# Fitting a minibinder to a Bacillus PLD domain

An exposed strand edge offers backbone hydrogen bonds, but water can satisfy those too. A binder for this site must pair with such an edge while covering nonpolar side chains bordered by charged ones. The target is a PLD phosphodiesterase domain-containing protein from Bacillus. All structures and binding effects here are computed, and only experiments could confirm them.

Target sequence: MLFQQAKESIIILTPYFIPKDKTIWKALVDARKRGVRVKILFSPHSDALLVKEAAYPYIRKALKQGIEVYGYKKGVLHGKVFLIDEKVLMVGTVNFDSRSFHLNEEMNCYIQDPVYISKIKPVITADLQNSKRVTSSDVNQLSIKEKMKEKVAKMFEYYL

Starting binder: MDDDKIRFEFTKPVSKKRAIKLFKKLQRALLFNFGVNASPEDKGFFKSLARKAYKKFLKILDQ

The two are predicted to dock like this:
Amino acid sequence: MLFQQAKESIIILTPYFIPKDKTIWKALVDARKRGVRVKILFSPHSDALLVKEAAYPYIRKALKQGIEVYGYKKGVLHGKVFLIDEKVLMVGTVNFDSRSFHLNEEMNCYIQDPVYISKIKPVITADLQNSKRVTSSDVNQLSIKEKMKEKVAKMFEYYL
Amino acid sequence: MDDDKIRFEFTKPVSKKRAIKLFKKLQRALLFNFGVNASPEDKGFFKSLARKAYKKFLKILDQ
Repeated sequence: MLFQQAKESIIILTPYFIPKDKTIWKALVDARKRGVRVKILFSPHSDALLVKEAAYPYIRKALKQGIEVYGYKKGVLHGKVFLIDEKVLMVGTVNFDSRSFHLNEEMNCYIQDPVYISKIKPVITADLQNSKRVTSSDVNQLSIKEKMKEKVAKMFEYYL
Repeated sequence: MDDDKIRFEFTKPVSKKRAIKLFKKLQRALLFNFGVNASPEDKGFFKSLARKAYKKFLKILDQ
């Protein structure tokens, strides 16, 4: 899998950060163990109910592993985009939130041309710079209302 | 040479109808994921990239 080959960095843009599939999660953790910088940008503002709250448990796990998490300030991301080692772009139809992600009929597009990457990379970098970095306190010091929303989101996580 | 710039991979064999559906989702990501902070010039680049991906995808469907 492409993440297993990463040597320097993985940047992930995803509309929802609910990585139910343990295979992808393990690959990101293993990349961190190799010293690979991992950054995830997601869309906390969505028409789908409780998207931000559903992400809280996974954000806590990510932060503990030194994975940086960023919330898109305005707008909604579409599809999944991965930039690996600043050299390979992968655009995919697979959602992090699929329990059977490897069993579904999905498609990936790979772009490795240095000219394309040189134009793509600054745009991704700007998106990260204009996003809110999620801190440990943002997800560990929740109000009672926020904690209840998280519990409700977990009950319905299968459907998100 | 030019075919190596954009590659597609399926997780398993799919019908042509399913492949077209999947490509439309992927194309939407190329067109819109970078829009909030993208200049008009950057948006034009991603539109061109999405069009090139479509042309490559059509070649694959014909095989």

The 63-residue minibinder meets the target with a strand and two helices. Each step makes substitutions in the current lead, the best binder so far.

## Step 1: K12R

Would you expect K12R to loosen the binder's hold?

Prediction: No, the hold is about the same. This loop side chain shifts from target L103 to N104 and E105, apparently an even trade. K12 stays.

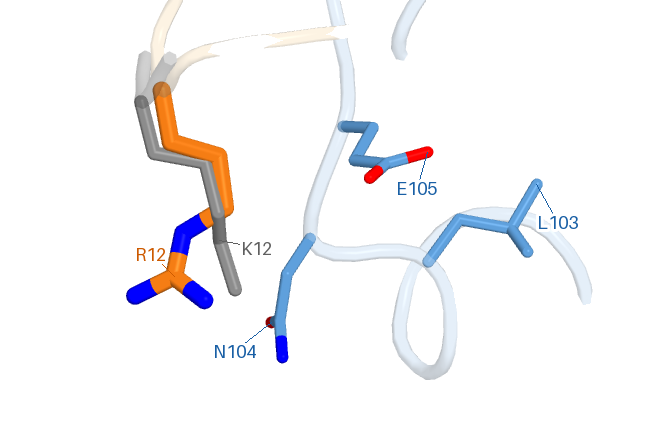
K12R near target L103, N104 and E105, with the old side chain gray, the new one orange and target residues blue. Only one of the repeated predictions is pictured each time, with dashes for its possible hydrogen bonds; some don't hold up in repeat predictions, and the text doesn't count them.

## Step 2: R28H

Relative to the current lead, would R28H raise or lower binding?

Prediction: Probably neither. In the first helix, arginine grazes target H78, while histidine rests against it. The closer contact brings no clear benefit, and R28 stays.

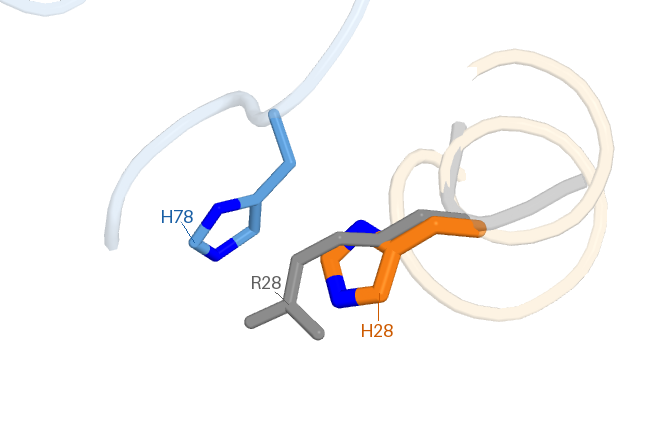
R28H beside target H78.

## Step 3: L22T

How would you rate L22T for binding?

Prediction: Harmful, most likely. From the first helix, leucine spans target T93, E106 and M107, whereas threonine reaches only M107. The shorter, more polar side chain probably covers this patch poorly. L22 stays.

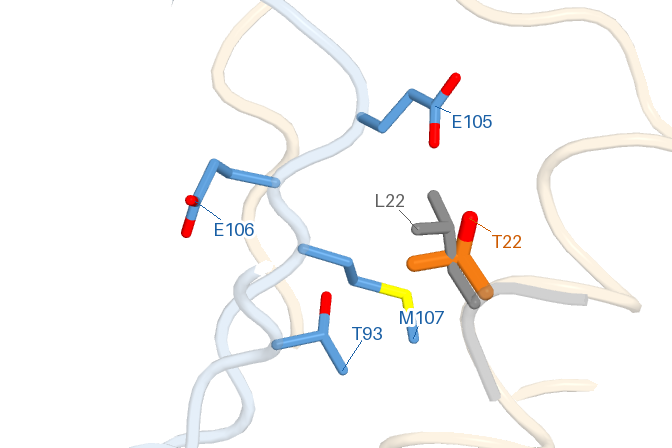
L22T with target T93, E105, E106 and M107.

## Step 4: L26V

Does L26V make the binder bind better?

Prediction: Yes, binding goes up. Both side chains reach from the first helix to target V91, M107 and C109, so the contacts do not explain the gain. Compact valine may fit this nonpolar strand surface more comfortably. L26V enters the current lead.

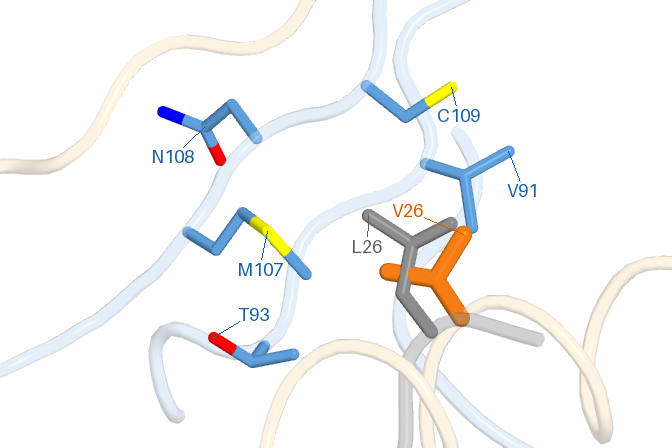
L26V facing target V91, M107 and C109.

## Step 5: F8I and N37K

What is the effect of F8I with N37K on binding?

Prediction: Positive. On the binder strand, isoleucine keeps phenylalanine's contacts with target M107 and C109. In the first helix, N37 only brushes target N130, while lysine lies against V123 and forms a salt bridge with D127. Binder D42 also gains a salt bridge with target K119.

Charge pairing plausibly helps, but neither substitution is tested alone. Both carry forward.

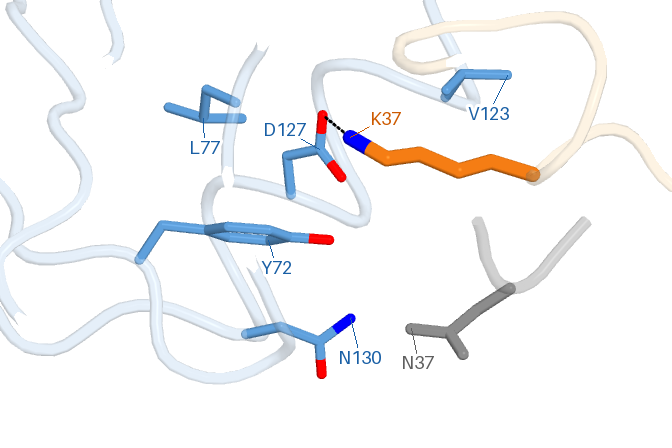
N37K near target Y72, V123, D127 and N130.

## Step 6: N33H

Would you expect N33H to loosen the hold?

Prediction: Yes, it loosens. Asparagine in the first helix hydrogen-bonds to the backbone of target H78. Histidine instead touches target L77 and bonds to D127, against which binder K37 no longer packs. The bulkier ring may suit this space less well than the amide. N33 stays.

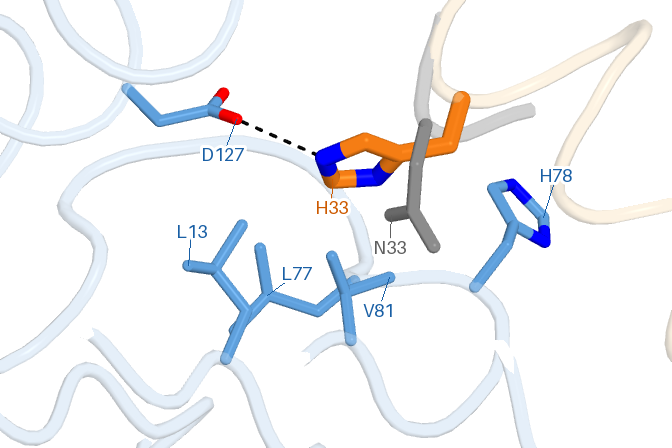
N33H among target L77, H78 and D127.

## Step 7: F34Y and F46T

Would F34Y with F46T raise or lower binding?

Prediction: Lower it sharply, most likely. F34, in the first helix, nestles among target V81, L89, I120, V123 and I124; tyrosine retains only I120 and V123. F46, in the second helix, covers target K119 and I120, while threonine finds no lasting partner.

A hydroxyl in a nonpolar pocket and the loss of a ring could each be costly, though their shares are unknown. Both phenylalanines stay.

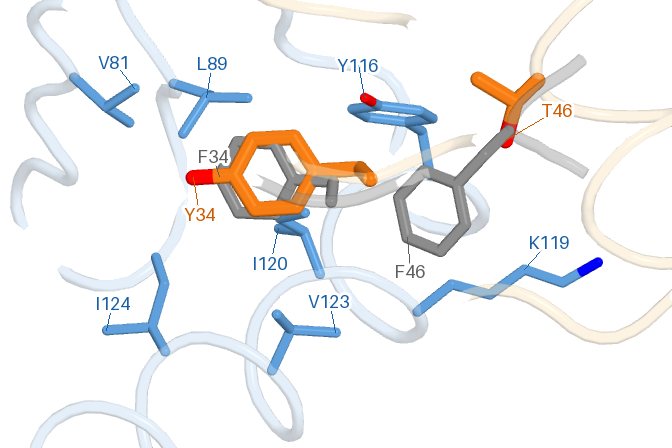
F34Y and F46T with target V81, L89, K119, I120, V123 and I124.

## Step 8: F57I

How would you rate F57I for binding?

Prediction: Harmful, most likely. Either side chain touches target M107 from the second helix, but binder F23 loses its own M107 contact. The ring may help organize neighboring side chains. F57 stays.

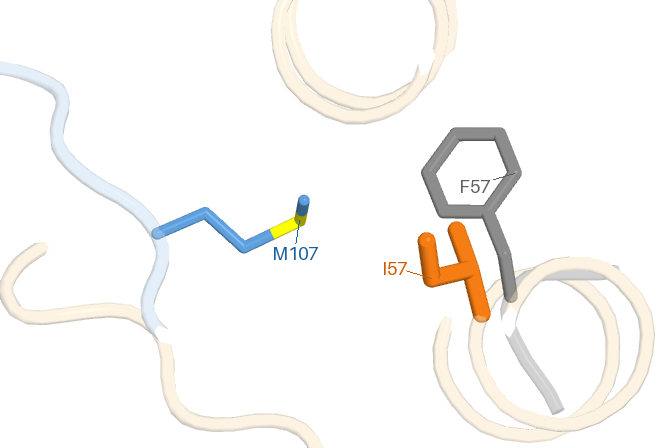
F57I near target M107.

## Step 9: R7I and V14K

Do R7I and V14K together improve binding?

Prediction: No, binding worsens. Strand position 7 keeps its backbone pairing and packing with target Y110. Loop position 14 trades packing against target E105 for a hydrogen bond through its backbone, while binder T11 and K12 lose hydrogen bonds to the target's N104 and L103 backbone. A disturbed loop could be responsible, but the substitutions cannot be separated. Neither is kept.

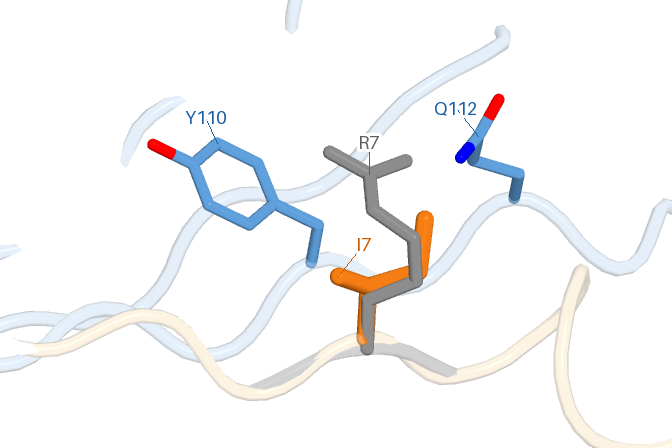
R7I beside target Y110 and Q112.

## Step 10: F10Y

How does F10Y affect binding?

Prediction: Neutral. Both rings lie against target M107 from the binder strand. The hydroxyl seems tolerated, although the adjoining binder loop loses some hydrogen bonds. F10 stays.

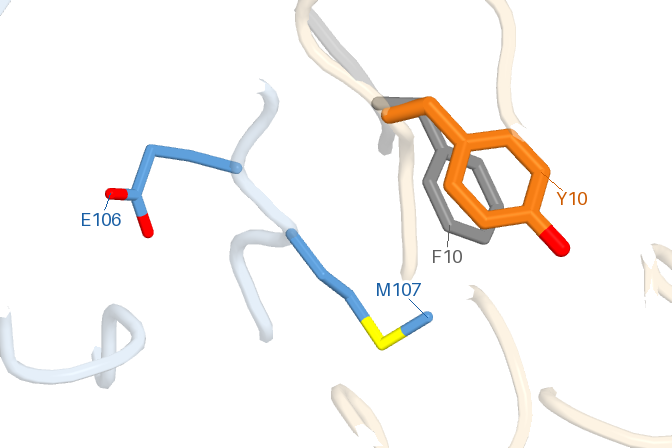
F10Y with target E106 and M107.

## Step 11: I8V and A29F

Would you expect I8V with A29F to loosen the hold?

Prediction: Yes, it loosens. Valine preserves the strand's contacts with target M107 and C109. In the first helix, phenylalanine presses against target H78, G79 and V91, which alanine only skims, while binder V14 and R18 lose contact with target E105. The ring may crowd the interface, though valine could also contribute. Neither is kept.

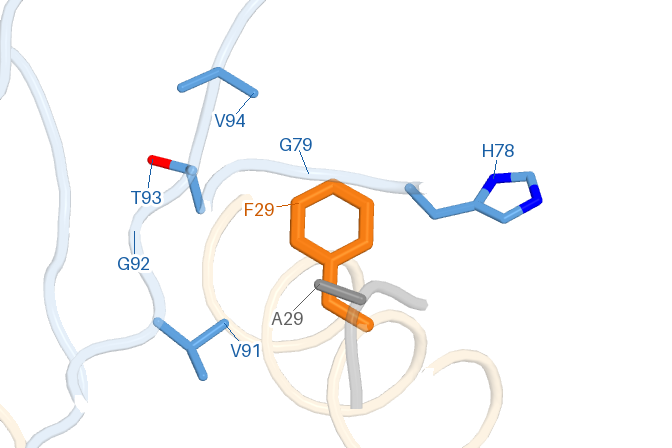
A29F facing target H78, G79 and V91.

## Step 12: D2N and F32K

Would D2N with F32K raise or lower binding?

Prediction: Probably neither. Position 2, in the opening loop, has no stable target partner either way. In the first helix, lysine lies against target H78 as phenylalanine does, suggesting that this contact needs no ring. The current lead stands.

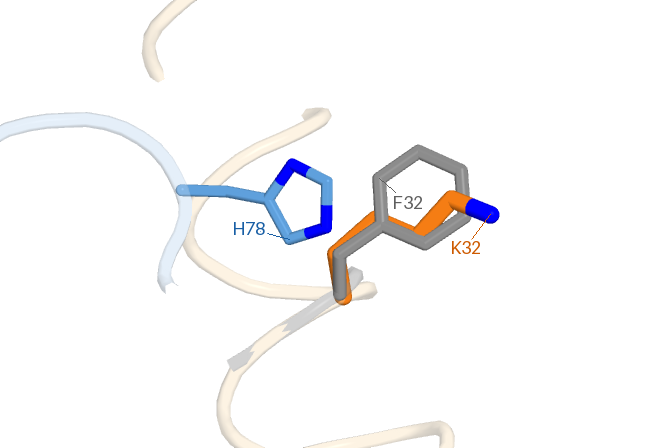
F32K beside target H78.

## Step 13: L49A

How would you rate L49A for binding?

Prediction: Beneficial, most likely. Leucine in the second helix touches target I111 and Y116; alanine keeps only Y116. However, binder L30 now reaches I111, and binder M1 meets target D113 and Y116. Removing bulk may let the neighbors settle closer, even as binder T11, K12 and R18 lose hydrogen bonds to the target's backbone. L49A joins the current lead.

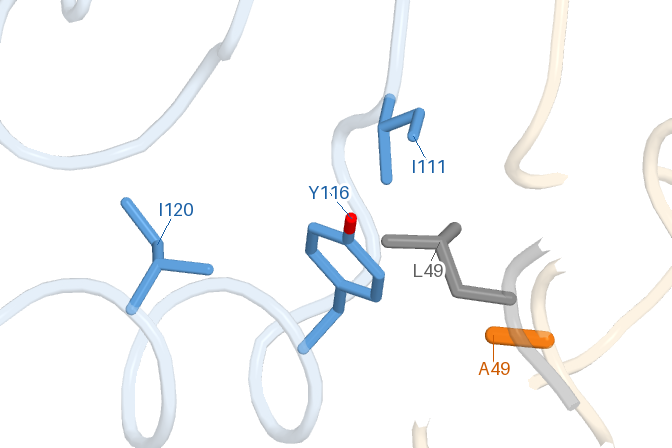
L49A near target I111, Y116 and I120.

## Step 14: R7T and N33D

Do R7T and N33D together improve binding?

Prediction: No, binding is far worse. Threonine maintains the strand's pairing with target Y110. Aspartate hydrogen-bonds to the backbone of target G79 instead of H78, and binder L30 and F32 lose target contacts. The new negative charge is a suspect, but this pair alone cannot establish that. Neither is kept.

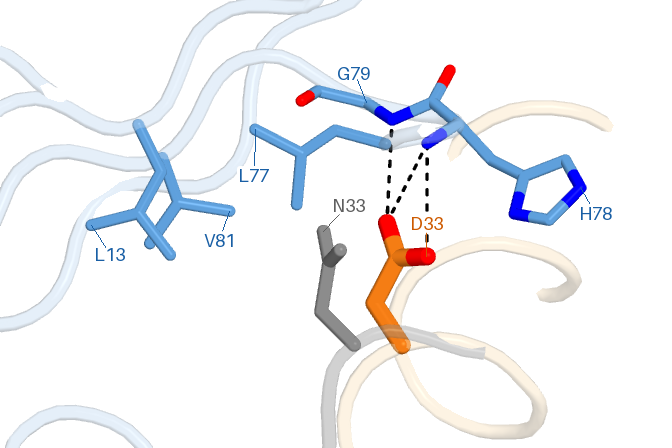
N33D among target L77, H78 and G79.

## Step 15: K12N and P13A

How does K12N with P13A affect binding?

Prediction: Neutral. Asparagine replaces a glancing contact with target L103 by a hydrogen bond to the N104 backbone. Position 13 stays clear of the target either way. Extra hydrogen bonding from this loop seems to add little, and the current lead stands.

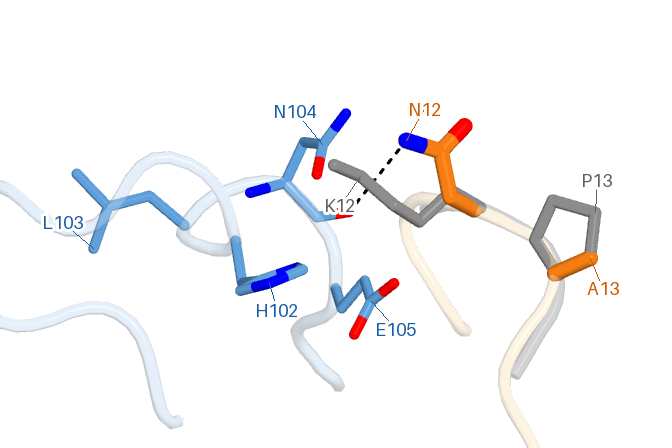
K12N and P13A near target L103, N104 and E105.

## Step 16: N33D

Would you expect N33D alone to loosen the hold?

Prediction: Yes, greatly. Aspartate keeps a bond to the backbone of target H78 and adds bonds to that residue's side chain and the G79 backbone. Yet binder L30 again loses target V91 and I111, and binder F32 loses H78.

N33D therefore suffices for a large predicted loss without R7T. Partly burying a charge may cost more than the hydrogen bonds repay. N33 stays.

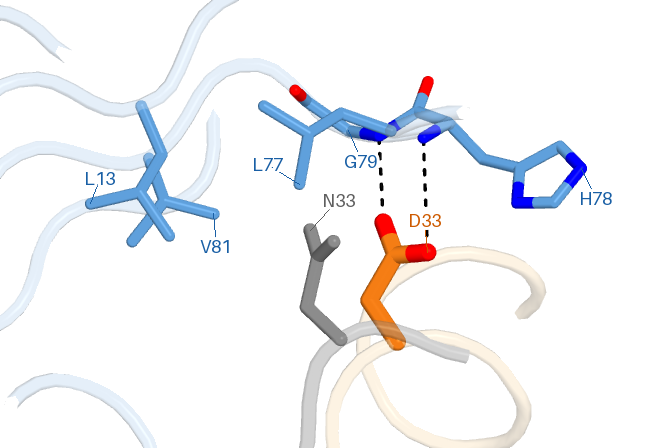
N33D with target H78, G79 and V81.

## Step 17: T11K

Would T11K raise or lower binding?

Prediction: Probably neither. This loop position pairs with target E106 backbone to backbone, which either residue can do. Lysine adds packing against E106 without a clear gain. T11 stays.

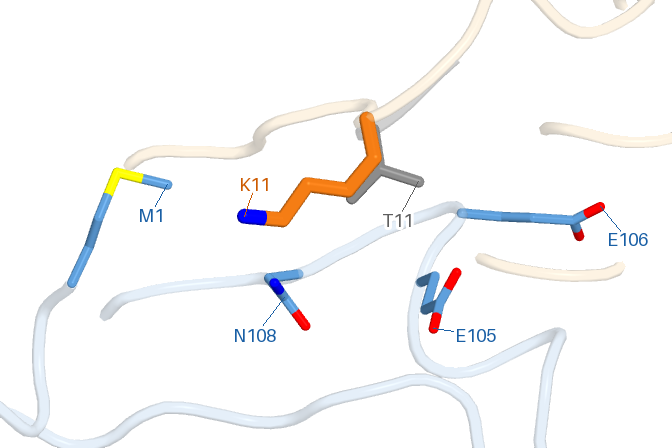
T11K near target E105, E106 and N108.

## Step 18: F57I

How would you rate F57I now that the current lead carries L49A?

Prediction: Harmful again, most likely. F57 now has no persistent target contact, and isoleucine only grazes target M107. The contacts do not explain the loss; the ring may instead support the binder's own fold. F57 stays.

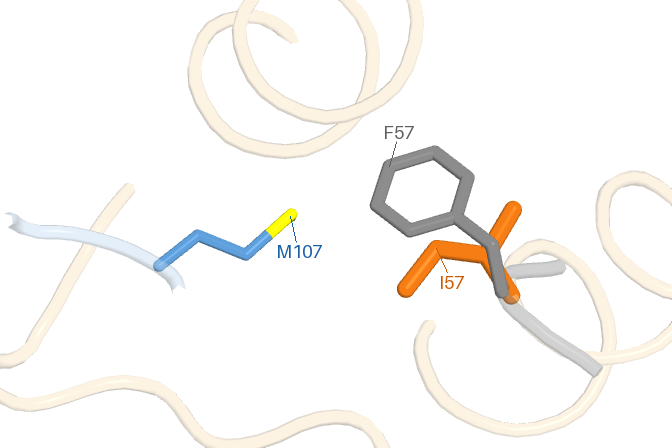
F57I beside target M107.

## The resulting design

The best design comes from step 13 and carries F8I, L26V, N37K and L49A. It is predicted to bind far better than the starting binder, with a confidently modelled interface.

Final binder: MDDDKIRIEFTKPVSKKRAIKLFKKVQRALLFNFGVKASPEDKGFFKSAARKAYKKFLKILDQ

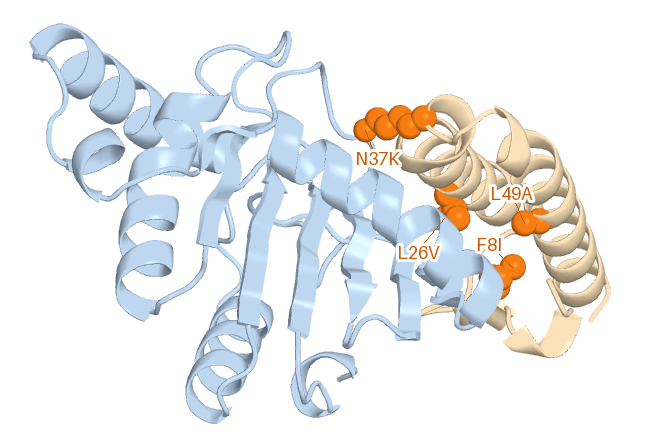
The final complex, with the target pale blue, the binder pale orange and side chains that differ from the start as orange spheres.

## What this target wants

The predictions favor backbone pairing of binder positions 7, 9 and 11 with target Y110, N108 and E106. Nonpolar I8, L22 and V26 cover the adjoining surface around target M107, and binder position 10 accepts either phenylalanine or tyrosine. Binder F34 fills the pocket around target V81, L89 and I124, while binder F45 and F46 cover the helix bearing target Y116 and K119.

Small side chains are favored at binder positions 26 and 49, neutral asparagine at 33 and phenylalanine at 57. Binder K37 and D42 complement target D127 and K119, although their individual worth is untested.

The predictions argue against aspartate or histidine at binder position 33, threonine at 22 and isoleucine at 57. They also disfavor F34Y with F46T, R7I with V14K, and I8V with A29F, each tested only as a pair. Throughout, a comfortable fit appears to matter more than added contacts.